A binder for this site on DNA polymerase III subunit delta from Mycoplasmopsis canis faces a mixed surface. Aromatic and aliphatic side chains lie among lysines and acidic residues on helical stretches, so covering the nonpolar groups also means accommodating the charges beside them.

The target sequence is: MRIYKQIEKLVQSNKLSHLYIINTQKVANTKKEILKLIKAINSSDLKIDEYMNYELDNIFPNIFYLDGNSNKIKKEDLNHFFERLNLSSLMNPYQYKVGIIENLESTSLEGLNSILKEIEEPGENISIFIFSNNIKKLLPTILSRAQIVTLDEEDLSEVYKEFDSHFDAFVEVCVLFSNNNISRAKEFSNKSYNEIFDKYVKIMQNAYKKQNFFYSLYVSLNEDLEKDKQERNIFILNLIKYSIIGINETNNFYIHNNYFKELNKISNFILKEQIYLTKWINYINDFLQNIELFGNFKIQKQDMLLKMGEIYE

The starting design is a three-helix minibinder of 66 residues: RTITSVFDLLREFLVRIARGNIPDDDIDDFLDFLDKFFEDAKDSGNPDPADAFEDFVELFLKVLDR

Folding the sequences together gives this model.
């Protein structure tokens, strides 16, 4: 990827930033990307496939790794991690001491405040890399001080491998609705989301009748959209958007995906008979963007719903 | 104003909420009204706006006085 070429150049010029956030939302294999980063920083001939079975922590003397995926990161884990990093000696041929933290968002507010202390008093030739698939859970003060890099979308076959080698028609829905976020797609594959899919397909099918359609949709959205269930909120709202604009099936693994066919039937009716509903997509996108910021969730939800109703009336 | 323009009134009220000129208690009253209004509309398919409209007008006038 282009990012690792840029990292190599920054290391060679002694200009590597103190803090990076690597957004892995679209990446299937985070360990592979971490190894690519290590290769770039150490200017090594490291062969990624040979090192995939190695422990990342101290894989080289200058590499310090904290895994937040296996266990929740505690404040003392962070304190120990930074103590090791700060007290270690930088030895030839390495130019940087590198701290790598995966899933930092699993830690407490106290833990997040600990990393703020480290970015306020950076050590010489120390660089911190936070690998996260949900950077919005990180403090705004951390985000504002970091160089933020979003890794490009991986091959879809890599994405589908994460589903226990089982590929089915609903997994395609989960991946599409997740915007290739692997963690989100895995959550969407749970049975409760299949039930939500069925519920909202039935509601959107009321568009054929027009009577009660928006009122039924309003009541269901008002009940189901909750501040503390953002993944569920995203799934529901993406279902509505795709039921309006339809799904391009040309790149599907599943040639006859019945879930996509159901959404496309609704879309065909809406685009032919009720094309003004396409404005709902803008209101939904605005809501999804705004819940990433601060604000009153209930008021923002009502703003979206009332805008949708105004267009429908 | 007619019943068919109720969304316009609700949006105007929401705009005033977004400007931060409305106390929290009035915001909660508005949200409770919306819940009741749309639940009744769902159940009937064509809600009787007379009772809901009267309650909304009282809330709306209360907000306008601020």
């Amino acid at each position: 990827m282009r990012i690792y070429k840029q990292i190599e150049k920054l290391v060679q010029s002694n200009k590597l930033s103190h803090l990076y956030i690597i957004n892995t939302q679209k990446v299937a294999n985070t360990k592979k990307e971490i190894l690519k980063l290590i290769k770039a920083i150490n200017s090594s001939d490291l062969k990624i496939d040979e090192y995939m079975n190695y422990e990342l922590d101290n894989i080289f003397p200058n590499i310090f790794y904290l895994d937040g995926n296996s266990n929740k990161i505690k404040k003392e884990d962070l304190n120990h991690f930074f103590e090791r990093l700060n007290l270690s000696s930088l030895m030839n041929p390495y130019q940087y001491k590198v701290g790598i933290i995966e899933n930092l968002e699993s830690t407490s507010l106290e833990g997040l405040n600990s990393i703020l202390k480290e970015i306020e008093e950076p050590g010489e030739n120390i660089s911190i890399f936070i690998f996260s698939n949900n950077i919005k859970k990180l403090l705004p003060t951390i985000l504002s001080r970091a160089q933020i890099v979003t890794l490009d979308e991986e091959d879809l076959s890599e994405v589908y491998k994460e589903f226990d080698s089982h590929f089915d028609a609903f997994v395609e829905v989960c991946v599409l609705f997740s915007n290739n976020n692997i963690s989100r797609a895995k959550e969407f594959s749970n049975k409760s989301y299949n039930e939500i899919f069925d519920k909202y397909v039935k509601i959107m099918q009321n568009a054929y009748k027009k009577q009660n359609f928006f009122y039924s949709l309003y009541v269901s959205l008002n009940e189901d959209l909750e501040k503390d269930k953002q993944e569920r909120n995203i799934f529901i709202l993406n279902l509505i958007k795709y039921s309006i604009i339809g799904i391009n099936e040309t790149n599907n693994f599943y040639i006859h995906n019945n879930y996509f066919k159901e959404l496309n039937k609704i879309s065909n009716f809406i685009l032919k008979e009720q094309i003004y509903l396409t404005k709902w997509i803008n209101y939904i996108n605005d809501f999804l963007q705004n819940i990433e910021l601060f604000g009153n969730f209930k008021i923002q939800k009502q703003d979206m719903l009332l805008k949708m109703g105004e267009i429908y009336e | 104003r007619t019943i068919t323009s109720v969304f316009d009134l609700l949006r105007e009220f929401l705009v005033r909420i977004a400007r931060g000129n409305i106390p929290d208690d009035d915001i909660d009253d508005f949200l409770d009204f919306l819940d009741k209004f749309f639940e009744d509309a769902k159940d009937s398919g064509n809600p009787d706006p007379a009772d809901a409209f009267e309650d909304f007008v009282e809330l709306f006038l209360k907000v306008l006085d601020r």

All structures and changes in binding described here come from computation, not from measurement. Each trial modifies the running best and is compared with it. Substitutions are always in the binder, and every residue numbered above 200 belongs to the target.

Trial 1 makes S5T, F7H, R11N and I17T, all in helix 1. The starting design has no reliable placement on the target, so the contacts of the old residues are unknown. The variant comes out behind in the prediction. Its placement is also uncertain, leaving no contacts to explain the result.

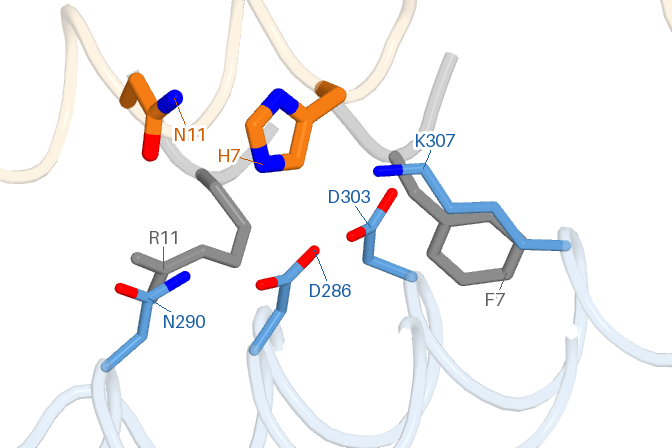
F7H and R11N near target D286, N290, D303 and K307, with the old binder laid onto the new pose, old side chains in gray, new ones in orange and target residues in blue. In every panel, a dashed line is a polar contact in that particular model; a bond that most other predictions lack is treated as absent in the text.

Trial 2 pairs F7Y in helix 1 with L31H in helix 2, again with no known partners for the old residues. The pair is predicted to impair binding, and the starting design stays. Neither design docks convincingly, so the cause remains open.

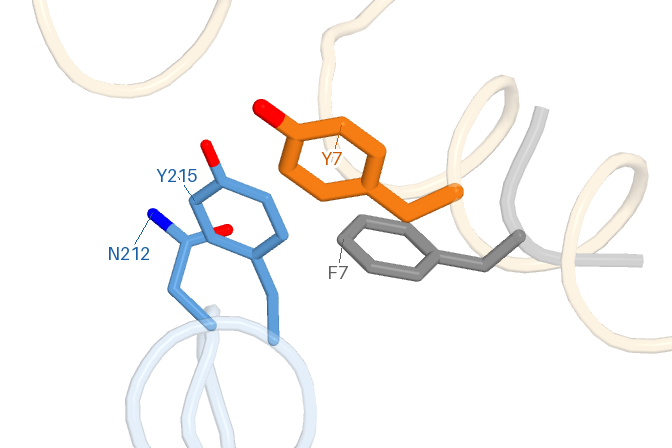
F7Y near target N212 and Y215, with the old binder laid onto the new pose.

Trial 3 makes D8S in helix 1 and A41L in helix 2, whose original contacts are likewise unknown. This design comes out ahead in the prediction and becomes the running best. It now has a defined pose, with L41 against target Y215 and S8 grazing E310. Leucine probably covers more of the aromatic ring than alanine could, and serine may relieve repulsion between acidic side chains, but the effects cannot be separated.

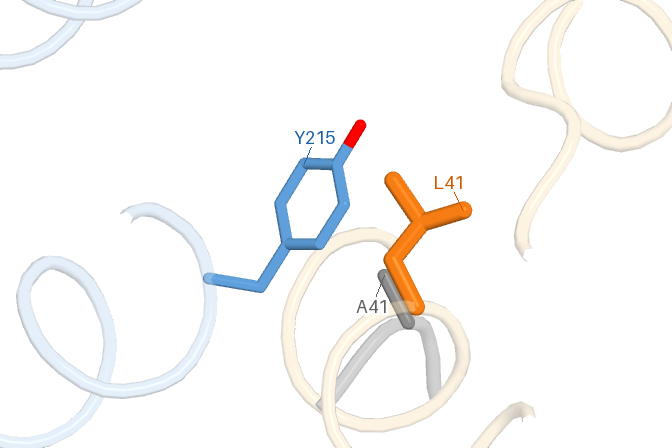
A41L beside target Y215.

Trial 4 introduces R11E and L14A in helix 1. R11 forms a salt bridge with target D303 and lies against L306 and K307, despite sharing the lysine's charge. L14 rests on I299, Q302 and D303. The substitutions are predicted to impair binding greatly, and no reliable pose remains. A likely reading is that glutamate repels D303 while alanine leaves a gap in the packing.

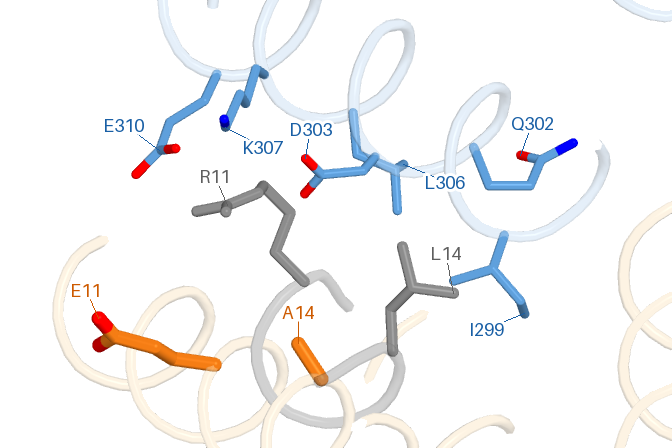
R11E and L14A with target I299, Q302, D303, L306, K307 and E310.

Trial 5 makes L41S and S44Y in helix 2, where L41 covers target Y215 and S44 has no consistent partner. The prediction puts the variant behind, without a dependable placement. A small polar serine would leave Y215 less covered, although the added tyrosine could also contribute.

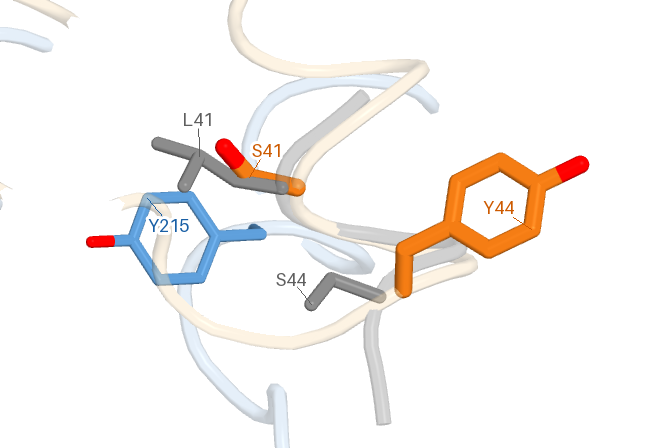
L41S and S44Y with target Y215.

Trial 6 combines R1S, in the N-terminal loop against target E313, with L14E, at the contact with I299, Q302 and D303. It comes out far behind in the prediction, and its position on the target becomes uncertain. Putting a carboxylate against nonpolar I299 and acidic D303 is plausibly costly, though the loss of R1 may matter too.

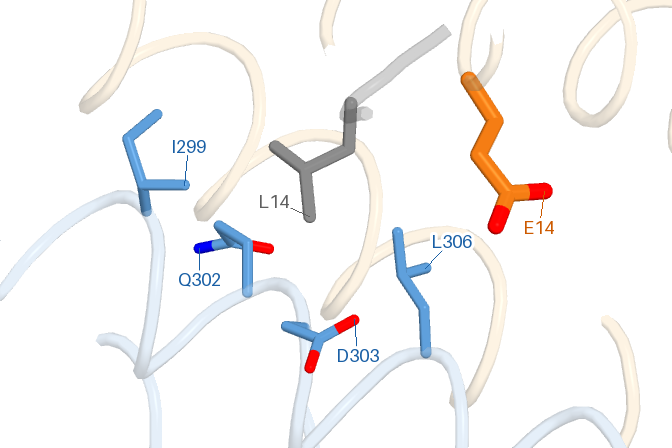
L14E with target I299, Q302, D303 and L306.

Trial 7 makes L34E, K42H and S44H in helix 2, and P47N in the following loop. L34 touches target Q302, and P47 touches Y215. K42 lies along Y215, S216 and V219 and has a backbone hydrogen bond with N212, while S44 is free of lasting contact. The set is predicted to impair binding severely and gives no trustworthy pose. Charging position 34 and disturbing the packing around Y215 are both possible causes.

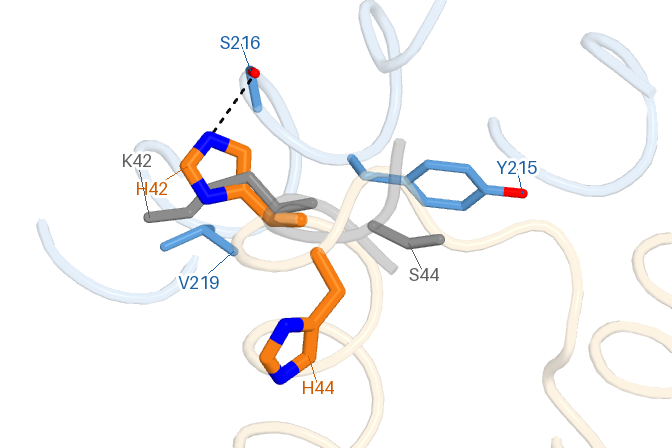
K42H and S44H with target Y215, S216 and V219.

Trial 8 is the single substitution E39Q in helix 2, where the glutamate only brushes target V219. It is predicted to improve binding and joins D8S and A41L in the running best. Q39 settles against V219, while binder P47 loses its contact with Y215. The neutral amide probably costs less than a carboxylate to draw out of water beside a valine.

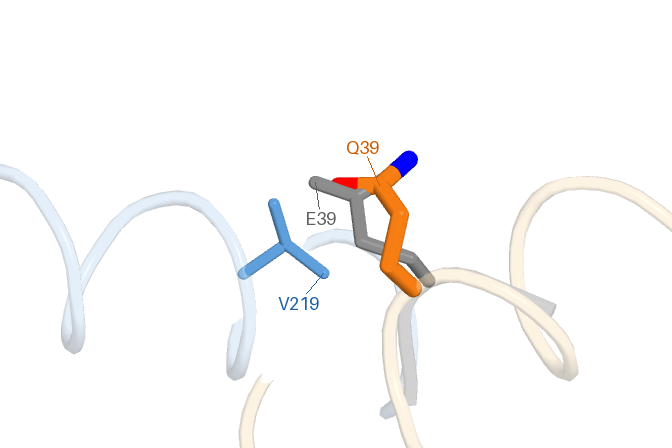
E39Q beside target V219.

Trial 9 makes F7E, I27V, Q39Y and P49Y. In helix 1, F7 lies against target F214, L306, G309, E310 and E313, with a backbone hydrogen bond to E313. In helix 2, I27 skims I299 and Q39 meets V219, while P49 in helix 3 has no regular partner. The variant falls far behind in the prediction and cannot be placed reliably. A negative charge among F214, L306 and the nearby glutamates is a likely liability, though it is not isolated.

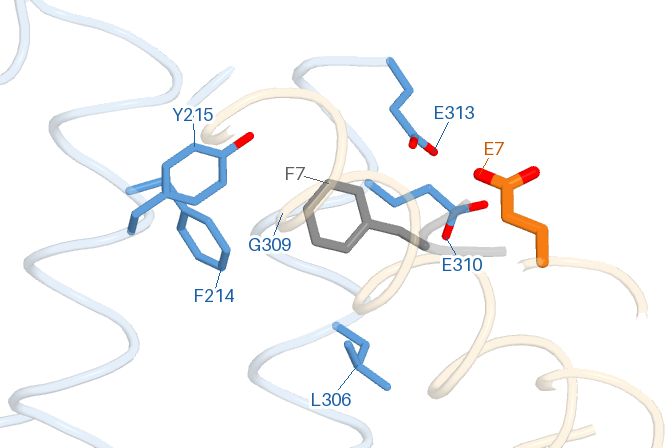
F7E with target F214, Y215, L306, G309, E310 and E313.

Trial 10 changes the same phenylalanine against F214 and L306, and the same noncontacting proline, with F7D and P49L. These are predicted to impair binding greatly, with no settled pose. Aspartate, like glutamate, would remove nonpolar surface and bring a like charge toward target E310.

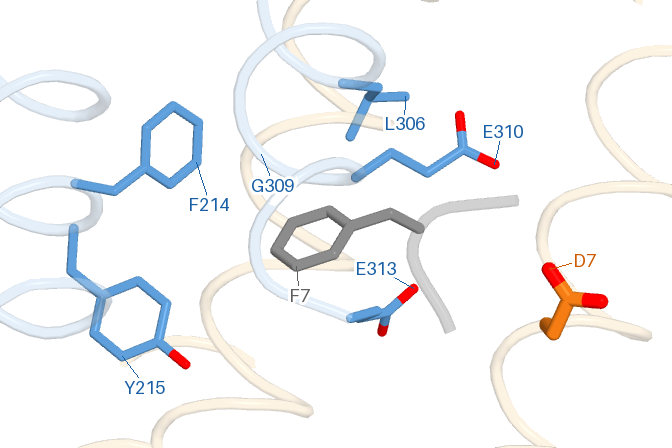
F7D with target F214, Y215, L306, G309, E310 and E313.

Trial 11 makes L14M and L34G. Both leucines touch target Q302, and L14 also reaches I299 and D303. The design comes out far behind in the prediction, and its contacts cannot be assigned. Glycine removes a side chain and tends to destabilize a helix, while flexible methionine may fit less well than leucine. Either could account for the loss.

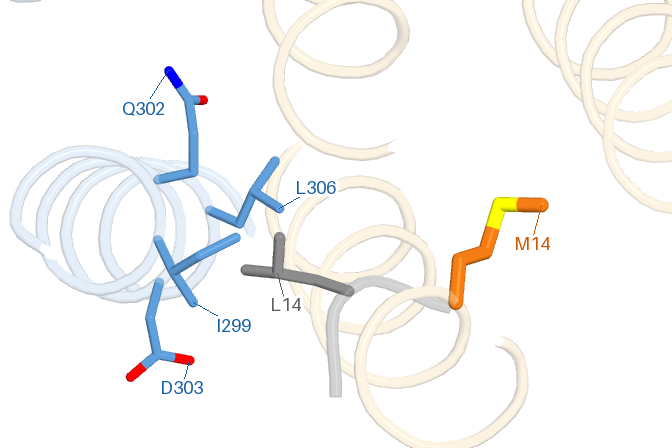
L14M with target I299, Q302, D303 and L306.

Trial 12 combines F7L, at the patch around target F214 and L306, with Q39M, opposite V219. The prediction has binding strongly impaired, and no clear pose emerges. Both new side chains could in principle suit these nonpolar partners, so the earlier contacts do not explain the size of the drop.

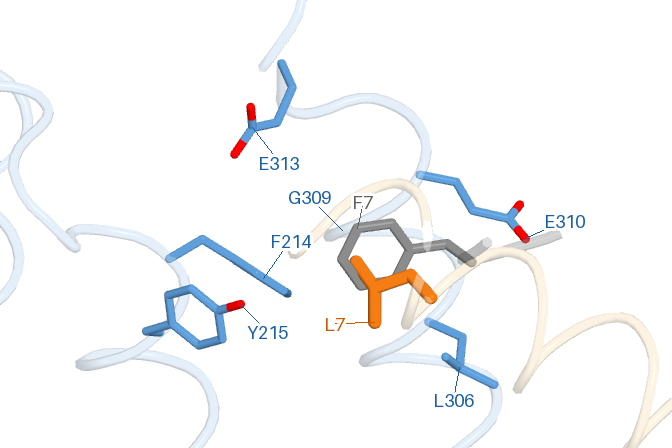
F7L with target F214, Y215, L306, G309, E310 and E313.

Trial 13 makes F7V at that same patch and L34F at the contact with target Q302. It comes out behind in the prediction, though with a defined pose. V7 keeps L306, G309 and E310 but loses F214 and E313, and F34 touches Q302 and L306. Binder S8 gains a hydrogen bond to E310, and binder F38 reaches F214. Valine may be too small or F34 too bulky, but the contacts do not say which.

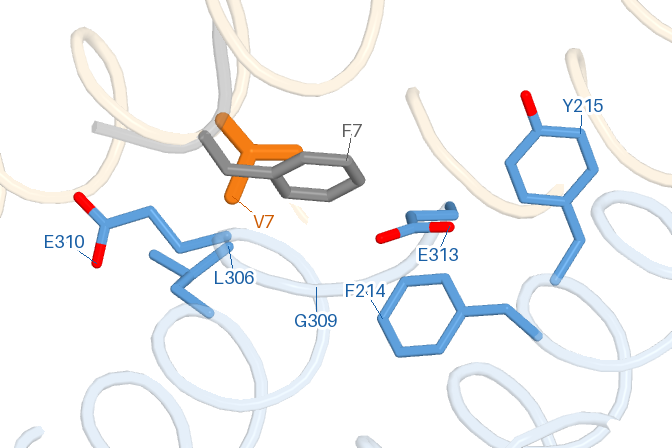
F7V with target F214, Y215, L306, G309, E310 and E313.

Trial 14 pairs F7I, again at the F214 and L306 patch, with V15L, at a helix 1 position lacking any steady contact. The pair is predicted to improve binding and is carried forward. I7 sits on L306, G309 and E310, and L15 lightly touches D303. As in trial 13, S8 bonds to E310 and F38 reaches F214, while binder L10 now loses L306. Isoleucine shares valine's β-branching and may fill the space better with its extra carbon, but the accompanying substitutions differ, so it cannot take sole credit.

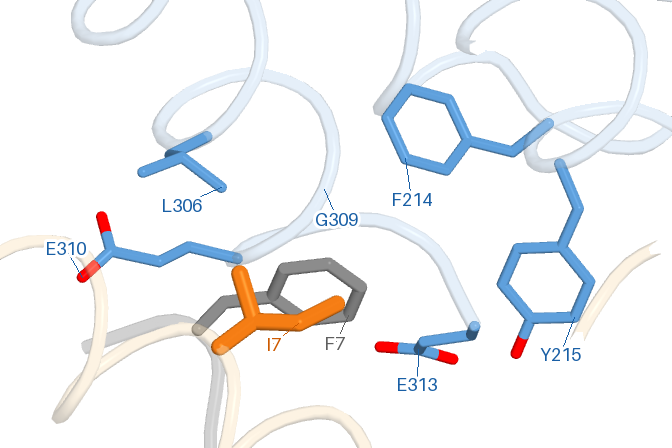
F7I with target F214, Y215, L306, G309, E310 and E313.

Trial 15 makes R11Y, I17V, F38L and N46S. R11 now forms salt bridges with target D303 and E310, and F38 in helix 2 nestles among F214, Y215, Y218 and L306. I17 and loop residue N46 have only glancing contacts, with I299 and Q211 respectively. The variant lands far behind in the prediction, with its placement unresolved. Losing the salt bridges and the aromatic packing is the likeliest explanation.

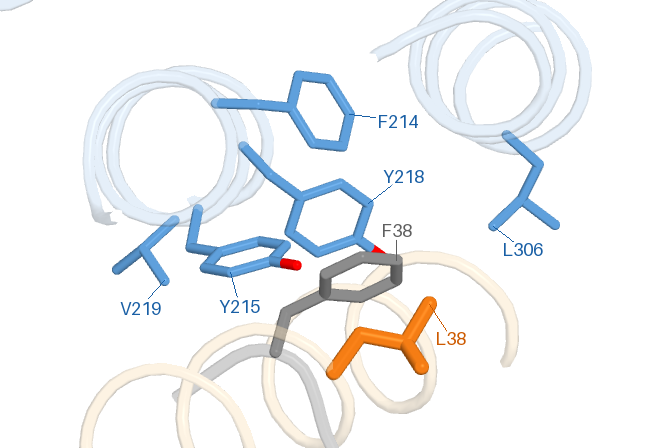
F38L with target F214, Y215, Y218, V219 and L306.

Trial 16 makes A18V in helix 1 with D28P, F38M and L41I in helix 2. A18 grazes target I299, D28 grazes K298, F38 occupies the aromatic cluster and L41 covers Y215. Together the substitutions are predicted to impair binding greatly, leaving no credible pose. Proline may distort helix 2, and the new side chains at 38 and 41 may match the target's rings poorly.

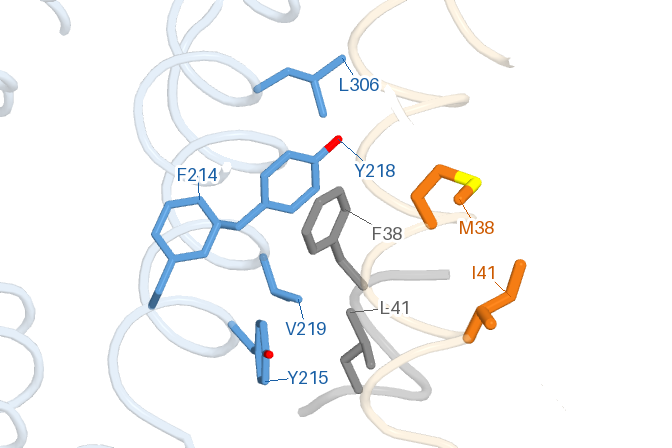
F38M and L41I with target F214, Y215, Y218, V219 and L306.

Trial 17 makes D35Y and K42A in helix 2 with F60Y and L61N in helix 3. D35 hydrogen-bonds to target N222, K42 lies along Y215, S216 and V219, and the helix 3 residues have no sustained target contact. The design comes out ahead in the prediction, and all four substitutions are kept. Y35 lies against V219 and E223 and hydrogen-bonds to E223, while A42 retains Y215. Binder I3 gains contact with Y215 and Q39 again meets V219, but Y60 and N61 stay off the interface. Tyrosine plausibly suits this mixed surface by offering both a ring and a hydroxyl, though its share of the gain is unknown.

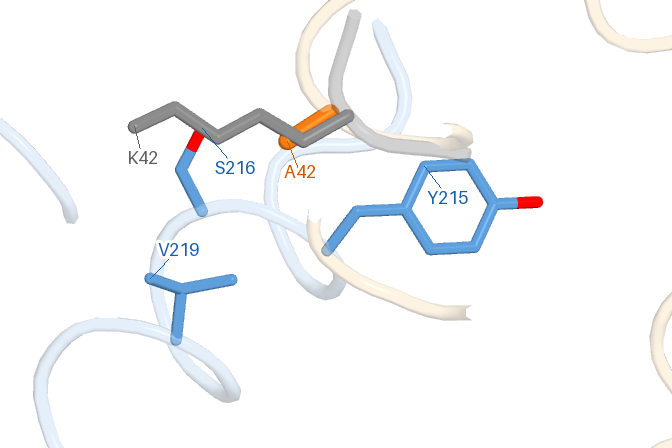
K42A with target Y215, S216 and V219.

The overall best is the trial 17 design, which carries F7I, D8S, V15L, D35Y, E39Q, A41L, K42A, F60Y and L61N. It comes out far ahead of the start in the prediction, and its interface is modelled with confidence.

Its sequence is: RTITSVISLLREFLLRIARGNIPDDDIDDFLDFLYKFFQDLADSGNPDPADAFEDFVELYNKVLDR

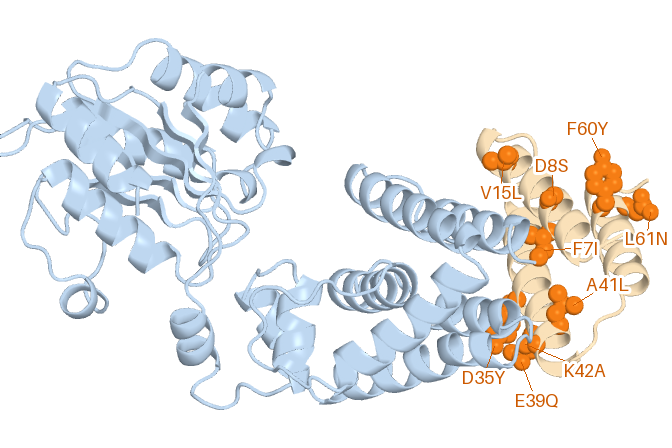
The whole final complex, with the target in pale blue, the binder in pale orange and the side chains that differ from the start as orange spheres.

The predictions favor a binder whose first two helices carry the interface. On helix 1, they favor isoleucine at 7 against target L306 and G309, leucine at 14 against I299 and Q302, serine at 8 to hydrogen-bond with E310, and arginine at 11 to pair with D303 and E310. On helix 2, they favor leucines at 31 and 34 near Q302, phenylalanine at 38 in the aromatic cluster, and leucine at 41 with alanine at 42 over Y215. Near V219 they favor uncharged side chains with polar tips, tyrosine at 35 and glutamine at 39. Only the preference at 39 rests on an isolated substitution.

The predictions argue against acidic residues at 7, 11, 14 or 34, against shrinking the leucines at 14, 34 or 41, against removing the ring at 38, and against glycine or proline within helix 2. Hydrophobicity alone appears insufficient, since variants containing F7L, L14M or F38L also come out far behind in the prediction, each alongside other substitutions.